# Tuning a minibinder against cyclopentanol dehydrogenase

Target, a bacterial cyclopentanol dehydrogenase sequence: MIVQTGSMWAIQAIGATPSAAYSAANAGVHAMVRNLAIELAPYNIRINAVAPAVVETPVYNTFLSDDQVKEVLPTFNAFHPLGRNGQPRDVAEAILFLASEQASWITGTILPVDGGVTAGRQ

Starting binder, 68 residues: SRINLNIIMSPEEVTLIVVPDDDDDDEEDREMAKKVVELVIEKLLPILRMFLGPEYTKDSIKVIIIRR

The predicted pose of the binder on its target:
Amino acid sequence: MIVQTGSMWAIQAIGATPSAAYSAANAGVHAMVRNLAIELAPYNIRINAVAPAVVETPVYNTFLSDDQVKEVLPTFNAFHPLGRNGQPRDVAEAILFLASEQASWITGTILPVDGGVTAGRQ
Amino acid sequence: SRINLNIIMSPEEVTLIVVPDDDDDDEEDREMAKKVVELVIEKLLPILRMFLGPEYTKDSIKVIIIRR
Repeated sequence: MIVQTGSMWAIQAIGATPSAAYSAANAGVHAMVRNLAIELAPYNIRINAVAPAVVETPVYNTFLSDDQVKEVLPTFNAFHPLGRNGQPRDVAEAILFLASEQASWITGTILPVDGGVTAGRQ
Repeated sequence: SRINLNIIMSPEEVTLIVVPDDDDDDEEDREMAKKVVELVIEKLLPILRMFLGPEYTKDSIKVIIIRR
């Protein structure tokens, strides 16, 4: 389910600077989430987004060998104030919460699920 | 709420996660979910193509339906 969630942030974490185009597209998607939340509310539909940081997924093997992944991924643990890279489960749990009845008053939000990166790196 | 959508963006794909709210496998709710997904894709795709290029198509958007 969450295999692809961290690939944009993974590119940033391995030293590949994200392009302005990816940043602009991401901002556009987040703005659309807020607007759709308003439009869909009369139909009893909630819409939110999660914004993960470095998540350890198989996507890294499309850029790196198995040995390179073993050497590179641990170097990103310290980028997160919580001291570790994310796992797919970290993101999945946030999505499940947002989809649950416990989040019934939450719509139109962009939720950072990033180990504190955006709070510490901005 | 009857349907919950989550959007996750990556370089390879954008993921829509759809969580229907009911337990009764209602055909009407399923048809509503499909229509909402199509609407969201129609709104997402021009944004993605504008900033990331024409190689982004409907196939670049992954839809996952989760049942409770």

The site combined a strand edge with a largely hydrophobic helical face. The binder's first strand paired with the target backbone at R46 and N48, while its helix lay across target A24, A25, G28, V29, M32 and L36. Its second strand reached target I95 and A99.

None of these binders was made or assayed; all structures and binding effects are computed predictions. Mutations always refer to the binder, and the starting sequence served as the first working design.

## 1. L44Y/Y56T

Binder L44 lay against target V29 and M32, while the loop residue Y56 made no lasting contact. The predicted consequence of these mutations was impaired binding, and the candidate was set aside. It could not be placed reliably on the target. Tyrosine may have been too bulky for the leucine's position, although an effect of Y56T could not be excluded.

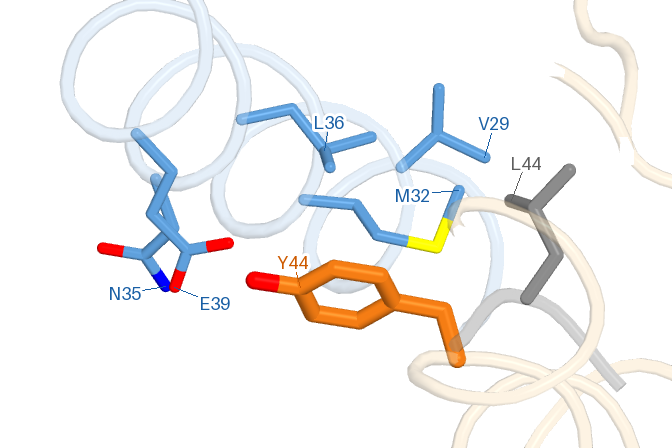
L44Y near target V29, M32 and L36, with the old side chain gray, the new one orange and target residues blue. Here and below, any dashes link polar atoms that lie close in one sampled model; a bond that most other predictions lack is treated as absent in the text.

## 2. I7V/S60H

Binder I7 touched target V33 and paired with the N48 backbone; S60 had no regular partner. The mutations were predicted to benefit binding, and both entered the working design. V7 kept the old contacts, added target I47 and A49, and formed a backbone hydrogen bond with V50. Since H60 did not engage the target, the likelier explanation was that the smaller valine let the strands pair more closely.

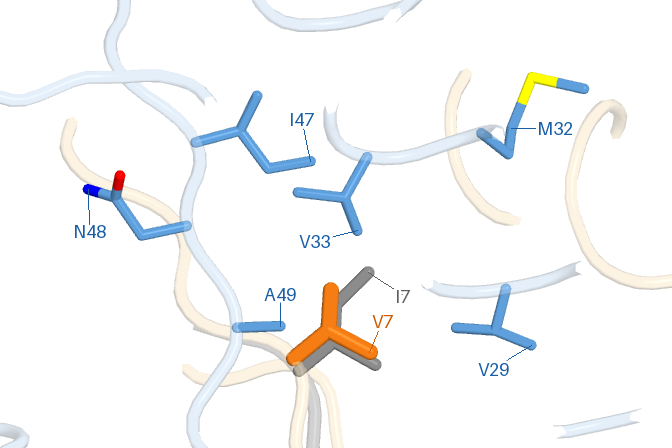
I7V among target V33, I47, N48 and A49.

## 3. M9F/E13G

Binder M9 contacted target Y22, A25, N26 and V29, with a backbone hydrogen bond to Y22. E13 touched target T5. Once the mutations were introduced, the modelled interaction strengthened, and both were carried forward. F9 retained Y22, A25 and N26 but lost V29 and the hydrogen bond, and G13 made no lasting contact. These contacts did not explain the gain, though a rigid ring may have fitted better than flexible methionine.

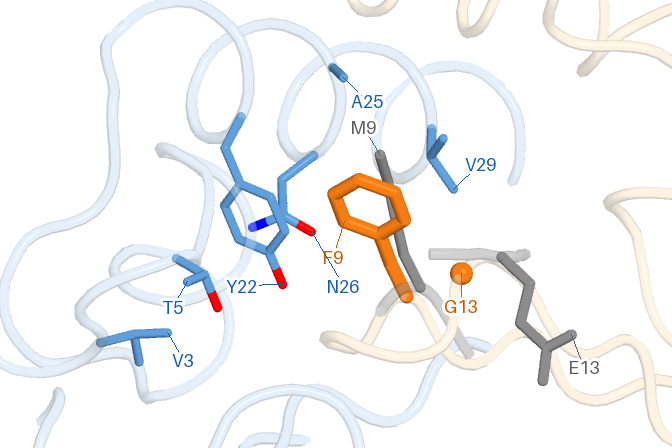
M9F and E13G with target T5, Y22, A25, N26 and V29.

## 4. L44R/L52Q

Both leucines sat in the binder helix, L44 against target V29 and M32, and L52 against target W9, A21 and A25. Predicted affinity fell sharply, and the working design stood. No dependable pose emerged. Charged and polar groups would be costly to bury against these nonpolar surfaces, so either mutation could have been responsible.

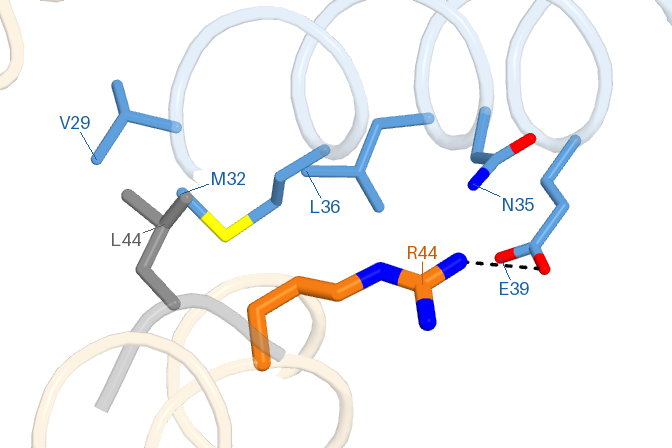
L44R near target V29, M32 and L36.

## 5. F9Y/E12L

Binder F9 rested on target Y22, A25 and N26, while E12, in the following loop, hydrogen-bonded to target T57 and touched V59. For this candidate, computed affinity declined steeply, and it was dropped. Its position on the target was uncertain. Leucine could not supply the glutamate's hydrogen bond, and tyrosine added a hydroxyl that may have been hard to accommodate.

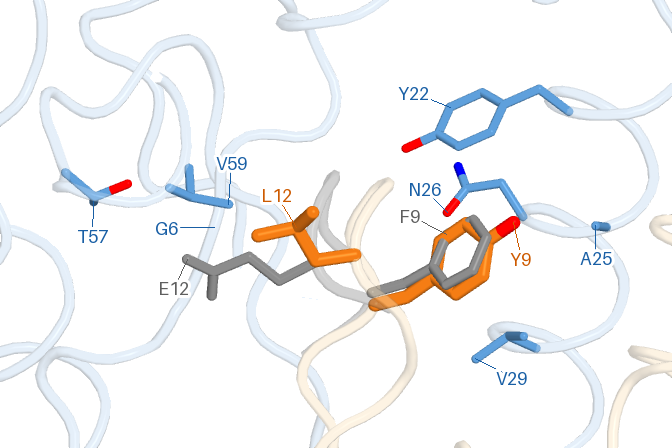
F9Y and E12L with target Y22, A25, N26, T57 and V59.

## 6. F9Y/E12D

The same binder positions were mutated, F9 beside target Y22, A25 and N26, and E12 beside T57 and V59. In the model, the candidate bound far less favorably than the working design and was discarded. Y9 left Y22 and A25 to lie against target N26, V29 and H30, hydrogen-bonding to H30, while D12 lost its partners. The new bond apparently did not repay the contacts given up.

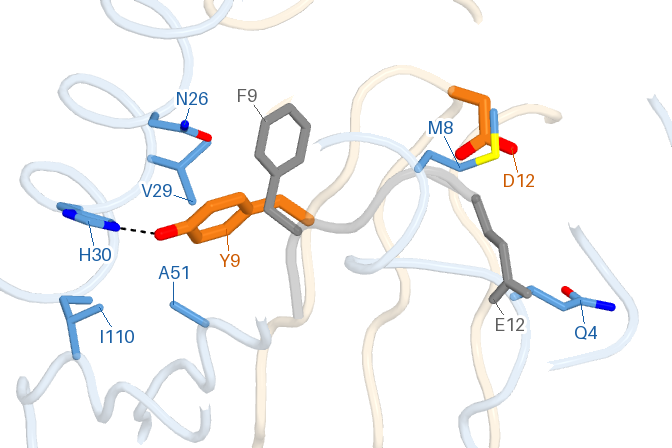
F9Y and E12D with target M8, N26, V29 and H30.

## 7. S1E/E12D

Binder S1 touched and hydrogen-bonded to target R46, and E12 reached target T57 and V59. The predicted result was impaired binding, so neither mutation was kept. E1 formed no salt bridge with R46 and only grazed target N44. D12 kept V59 but lost the T57 bond, probably because aspartate is one carbon shorter than glutamate.

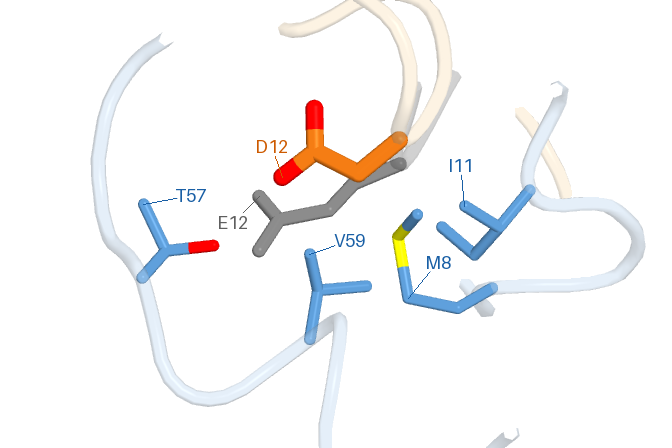
E12D with target M8, I11, T57 and V59.

## 8. F9I/E12P/L39I

Binder F9 met target Y22, A25 and N26, E12 met T57 and V59, and L39 only brushed target L40. Together the mutations were predicted to be highly detrimental, and they were rejected. The model gave no trustworthy complex. Removing the ring, constraining the loop with proline and placing a β-branched residue in the helix were all plausible costs.

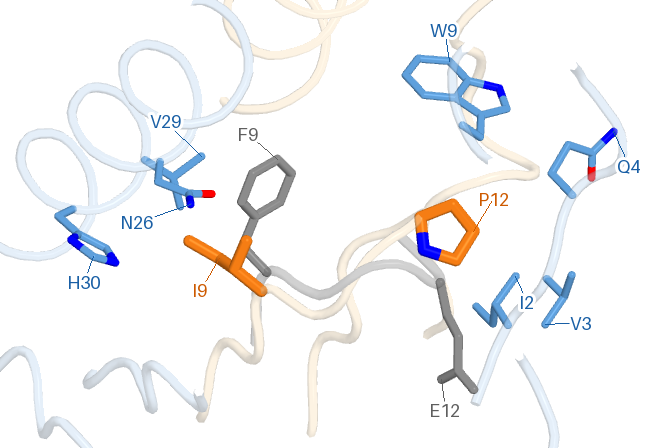
F9I and E12P with target W9, N26, V29 and H30.

## 9. V36S/L39P

In the binder helix, V36 contacted target L40 and I45, and L39 lay at the fringe of target L40. With these mutations the modelled interaction weakened greatly, leaving the working design in place. No pose was well defined. Serine offered little to a hydrophobic patch, and proline, which lacks a backbone amide hydrogen, probably disturbed the helix.

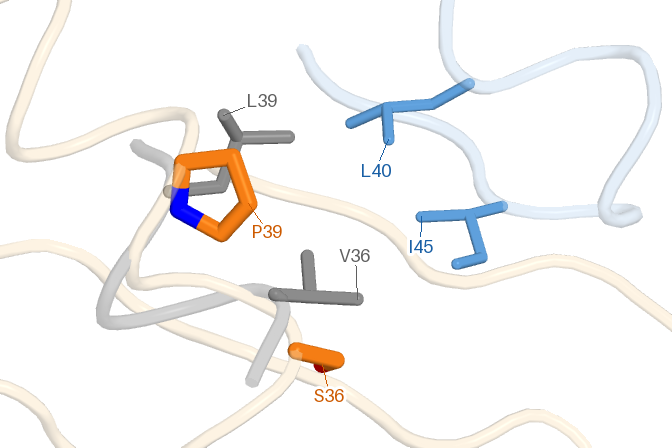
V36S and L39P beside target L40 and I45, with the candidate laid onto the earlier design's pose.

## 10. N4D/L52Y

Binder N4 touched target A99 and hydrogen-bonded to the L98 backbone; L52 contacted target W9, A21 and A25. Predicted affinity dropped heavily, and the pair was not adopted. The binding arrangement was unresolved. Tyrosine may have crowded the space beside the alanines, while aspartate could not donate a hydrogen bond as asparagine could. This candidate did not separate those effects.

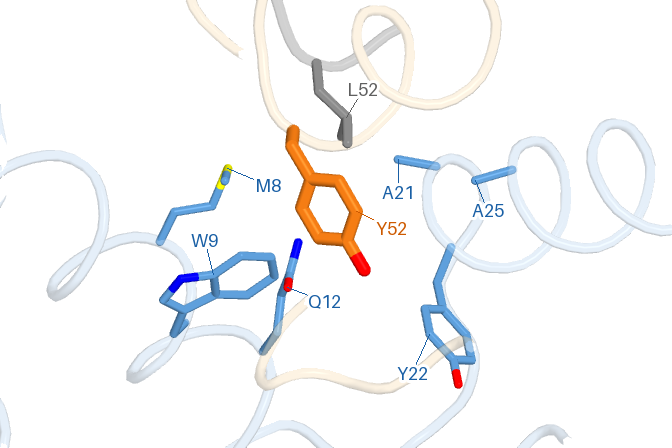
L52Y near target W9, A21, Y22 and A25.

## 11. F9W/L52N

Binder F9 and L52 both touched target A25, with F9 also meeting Y22 and N26, and L52 meeting W9 and A21. Computed affinity declined markedly, and the candidate was abandoned. It had no reliable placement. Tryptophan may have been too large, and asparagine too short and polar, for this shared surface.

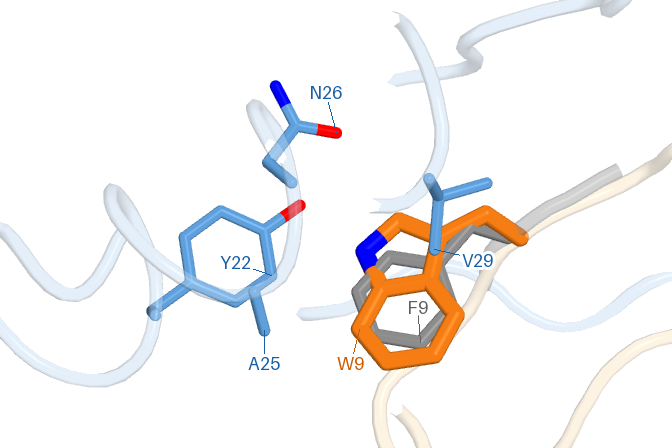
F9W among target Y22, A25, N26 and V29.

## 12. N6L/I17A

Binder N6 and I17, on separate strands, both contacted target I95. The candidate was modelled to bind much less favorably than the working design, which was retained. L6 kept I95 and added target N48 and L98, but A17 lost contact. Truncating I17 may have cost packing both at the interface and within the binder, which the added contacts did not offset.

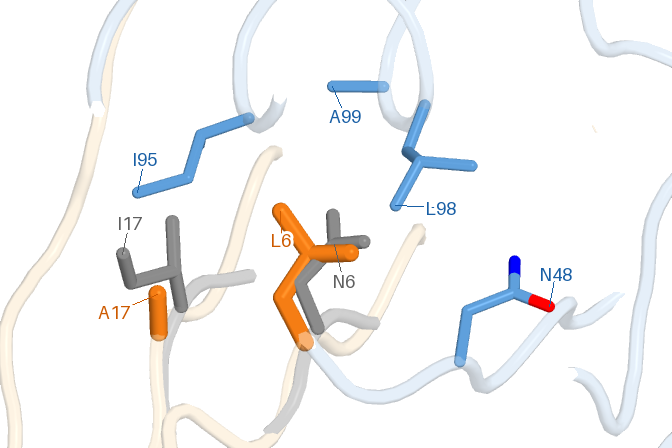
N6L and I17A with target N48, I95, L98 and A99.

## 13. F9Y/L48E

Binder F9 lay against target Y22, A25 and N26, and L48 lightly touched target V29. A severe impairment of binding was predicted, and neither mutation was retained. The complex was poorly defined. Glutamate may have put a charge in nonpolar surroundings. F9Y had now accompanied large losses with different partner mutations, which cast suspicion on it without isolating its effect.

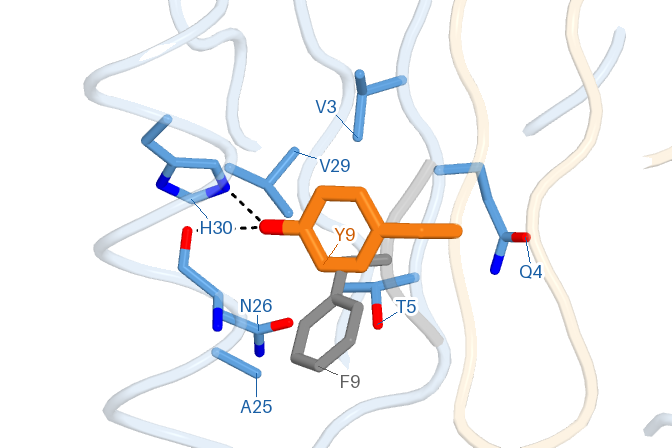
F9Y near target A25, N26, V29 and H30.

## 14. K43Q/F51M

Binder K43 lay along target M32 and L36, and F51 covered target A24 and A25. These mutations were predicted to be strongly detrimental and were discarded. No credible pose was obtained. Glutamine shortened the hydrocarbon stretch that lysine offered, and methionine may have covered the alanines less well than a flat ring.

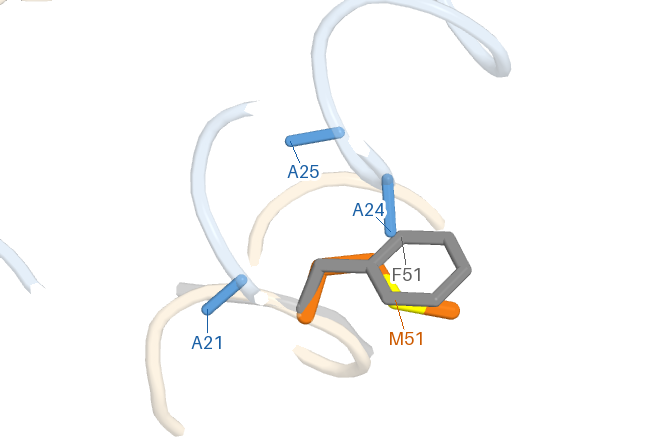
F51M beside target A21, A24 and A25.

## 15. I8V/F51R

Binder I8 touched target P52 and I95, while F51 covered target A24 and A25. Once both were mutated, the modelled interaction weakened considerably, and the working design was unchanged. V8 kept only I95, and R51 only A25. Binder V7 also lost target V33 and I47, and F9 lost Y22 while gaining V29 and A51. The interface seemed to have shifted, perhaps because arginine suited the alanine patch poorly.

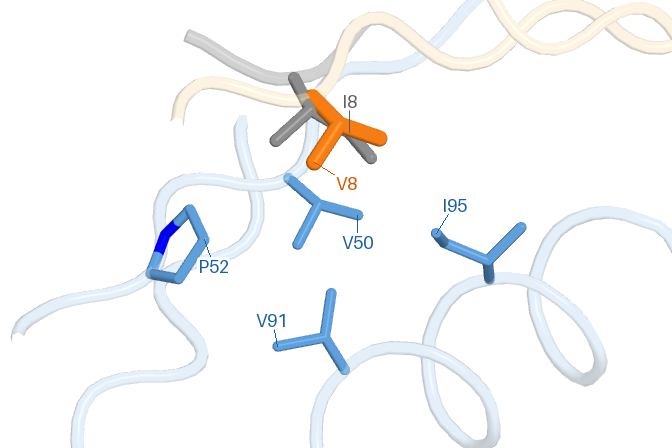
I8V among target V50, P52, V91 and I95.

## 16. I8T/L52M/D59E

Binder I8 contacted target P52 and I95, L52 contacted target W9, A21 and A25, and D59 had no regular partner. Predicted affinity rose, and all three mutations joined the working design. T8 touched target V50 and P52, M52 touched Y22 and A25, and E59 remained unengaged. Threonine preserved a β-branched shape suited to a strand. Methionine stayed nonpolar and flexible, unlike the glutamine, asparagine and tyrosine tried earlier at that position. No single mutation could be credited.

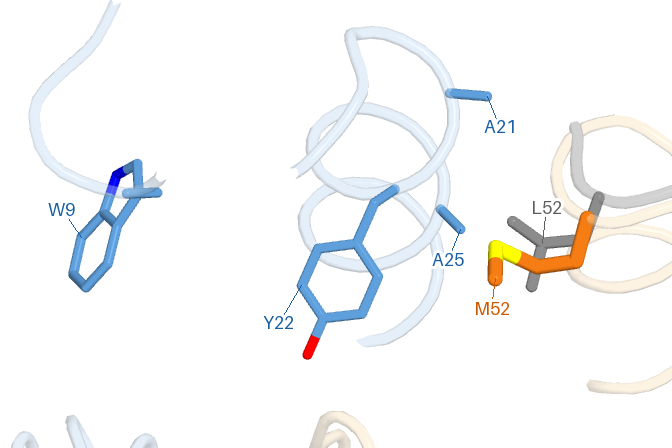
L52M near target W9, A21, Y22 and A25.

## 17. N6R/F9E/K43L

Binder N6 touched target I95, F9 touched Y22, A25 and N26, and K43 touched M32 and L36. For this candidate, computed affinity declined drastically, and it was rejected. Its pose could not be established. Introducing charges beside I95 and in the ring's position was a likely cost, while the effect of K43L remained unknown.

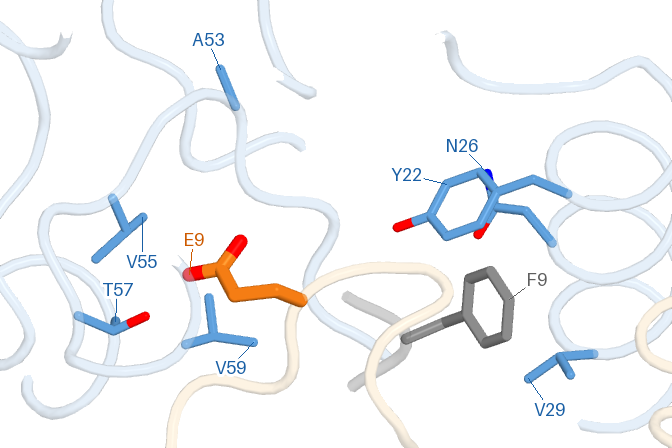
F9E with target Y22, N26, V29 and T57, the candidate laid onto the earlier design's pose.

## 18. N6G/F9L

Both positions lay in the binder's first strand, N6 against target I95 and F9 against Y22, A25 and N26. The candidate was modelled to bind far less favorably than the working design and was set aside. No convincing complex resulted. Glycine may have loosened the pairing strand, and leucine may not have reproduced the ring's fit.

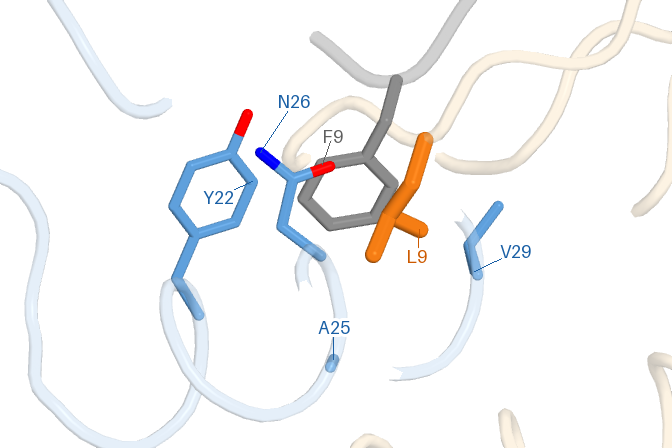
F9L among target Y22, A25, N26 and V29.

## 19. N4D/L39Y

In the current working design, binder N4 touched target A99 and hydrogen-bonded to its backbone and to R46. L39 only skimmed target L40. The predicted consequence was enhanced binding, and both mutations were kept. D4 formed a salt bridge with R46 and retained A99, while Y39 lay against target L36 and E39 and hydrogen-bonded to E39. Binder R68 also gained a hydrogen bond to the target A99 backbone. Either mutation could have helped. The result suggested that L52Y had been the main liability in candidate 10, although the backgrounds differed.

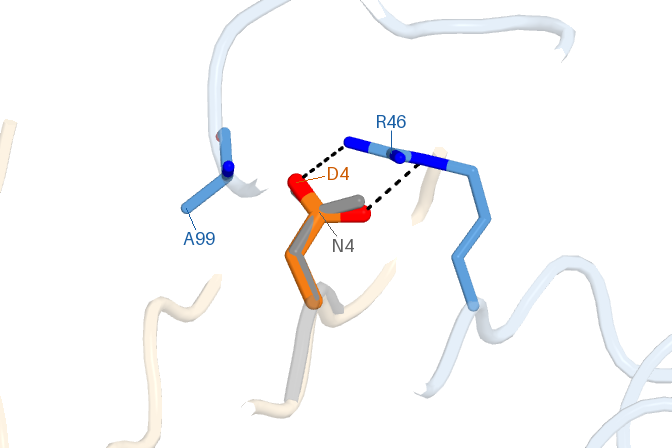
N4D beside target R46 and A99.

## What the target wanted

The best design was candidate 19: SRIDLNVTFSPEGVTLIVVPDDDDDDEEDREMAKKVVEYVIEKLLPILRMFMGPEYTKEHIKVIIIRR

It carried N4D, I7V, I8T, M9F, E13G, L39Y, L52M, D59E and S60H. Its modelled interface was confident, and it was predicted to bind far better than the starting binder.

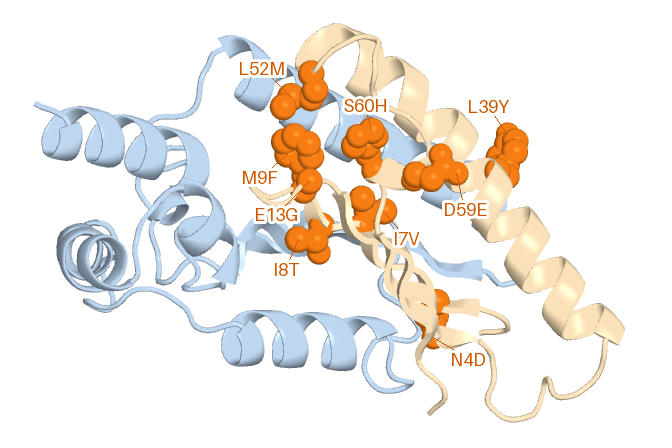
The whole final complex, with the target pale blue, the binder pale orange and the side chains that differ from the start as orange spheres.

Because mutations came in groups, the preferences at individual positions were inferences. The predictions favored a binder strand paired with the target backbone from N44 to V50, with compact β-branched residues at binder positions 7 and 8 and phenylalanine at 9 against target Y22, A25 and N26. Every candidate that replaced this phenylalanine fared much worse. Binder N6 and I17 covered target I95.

Along the binder helix, the predictions favored nonpolar contact: V36 against target I45, V40 and the stem of K43 against L36, L44 and I47 against M32, F51 over A24 and A25, and methionine or leucine at 52 beside A25. Polar interactions were favored around the rim, with binder D4 meeting target R46, E12 reaching T57, and Y39 bonding to E39.

The models argued against charged or strongly polar replacements on the hydrophobic helical face, tyrosine at binder positions 44 or 52, shortening E12 or I17, and proline in the helix or glycine in the pairing strand.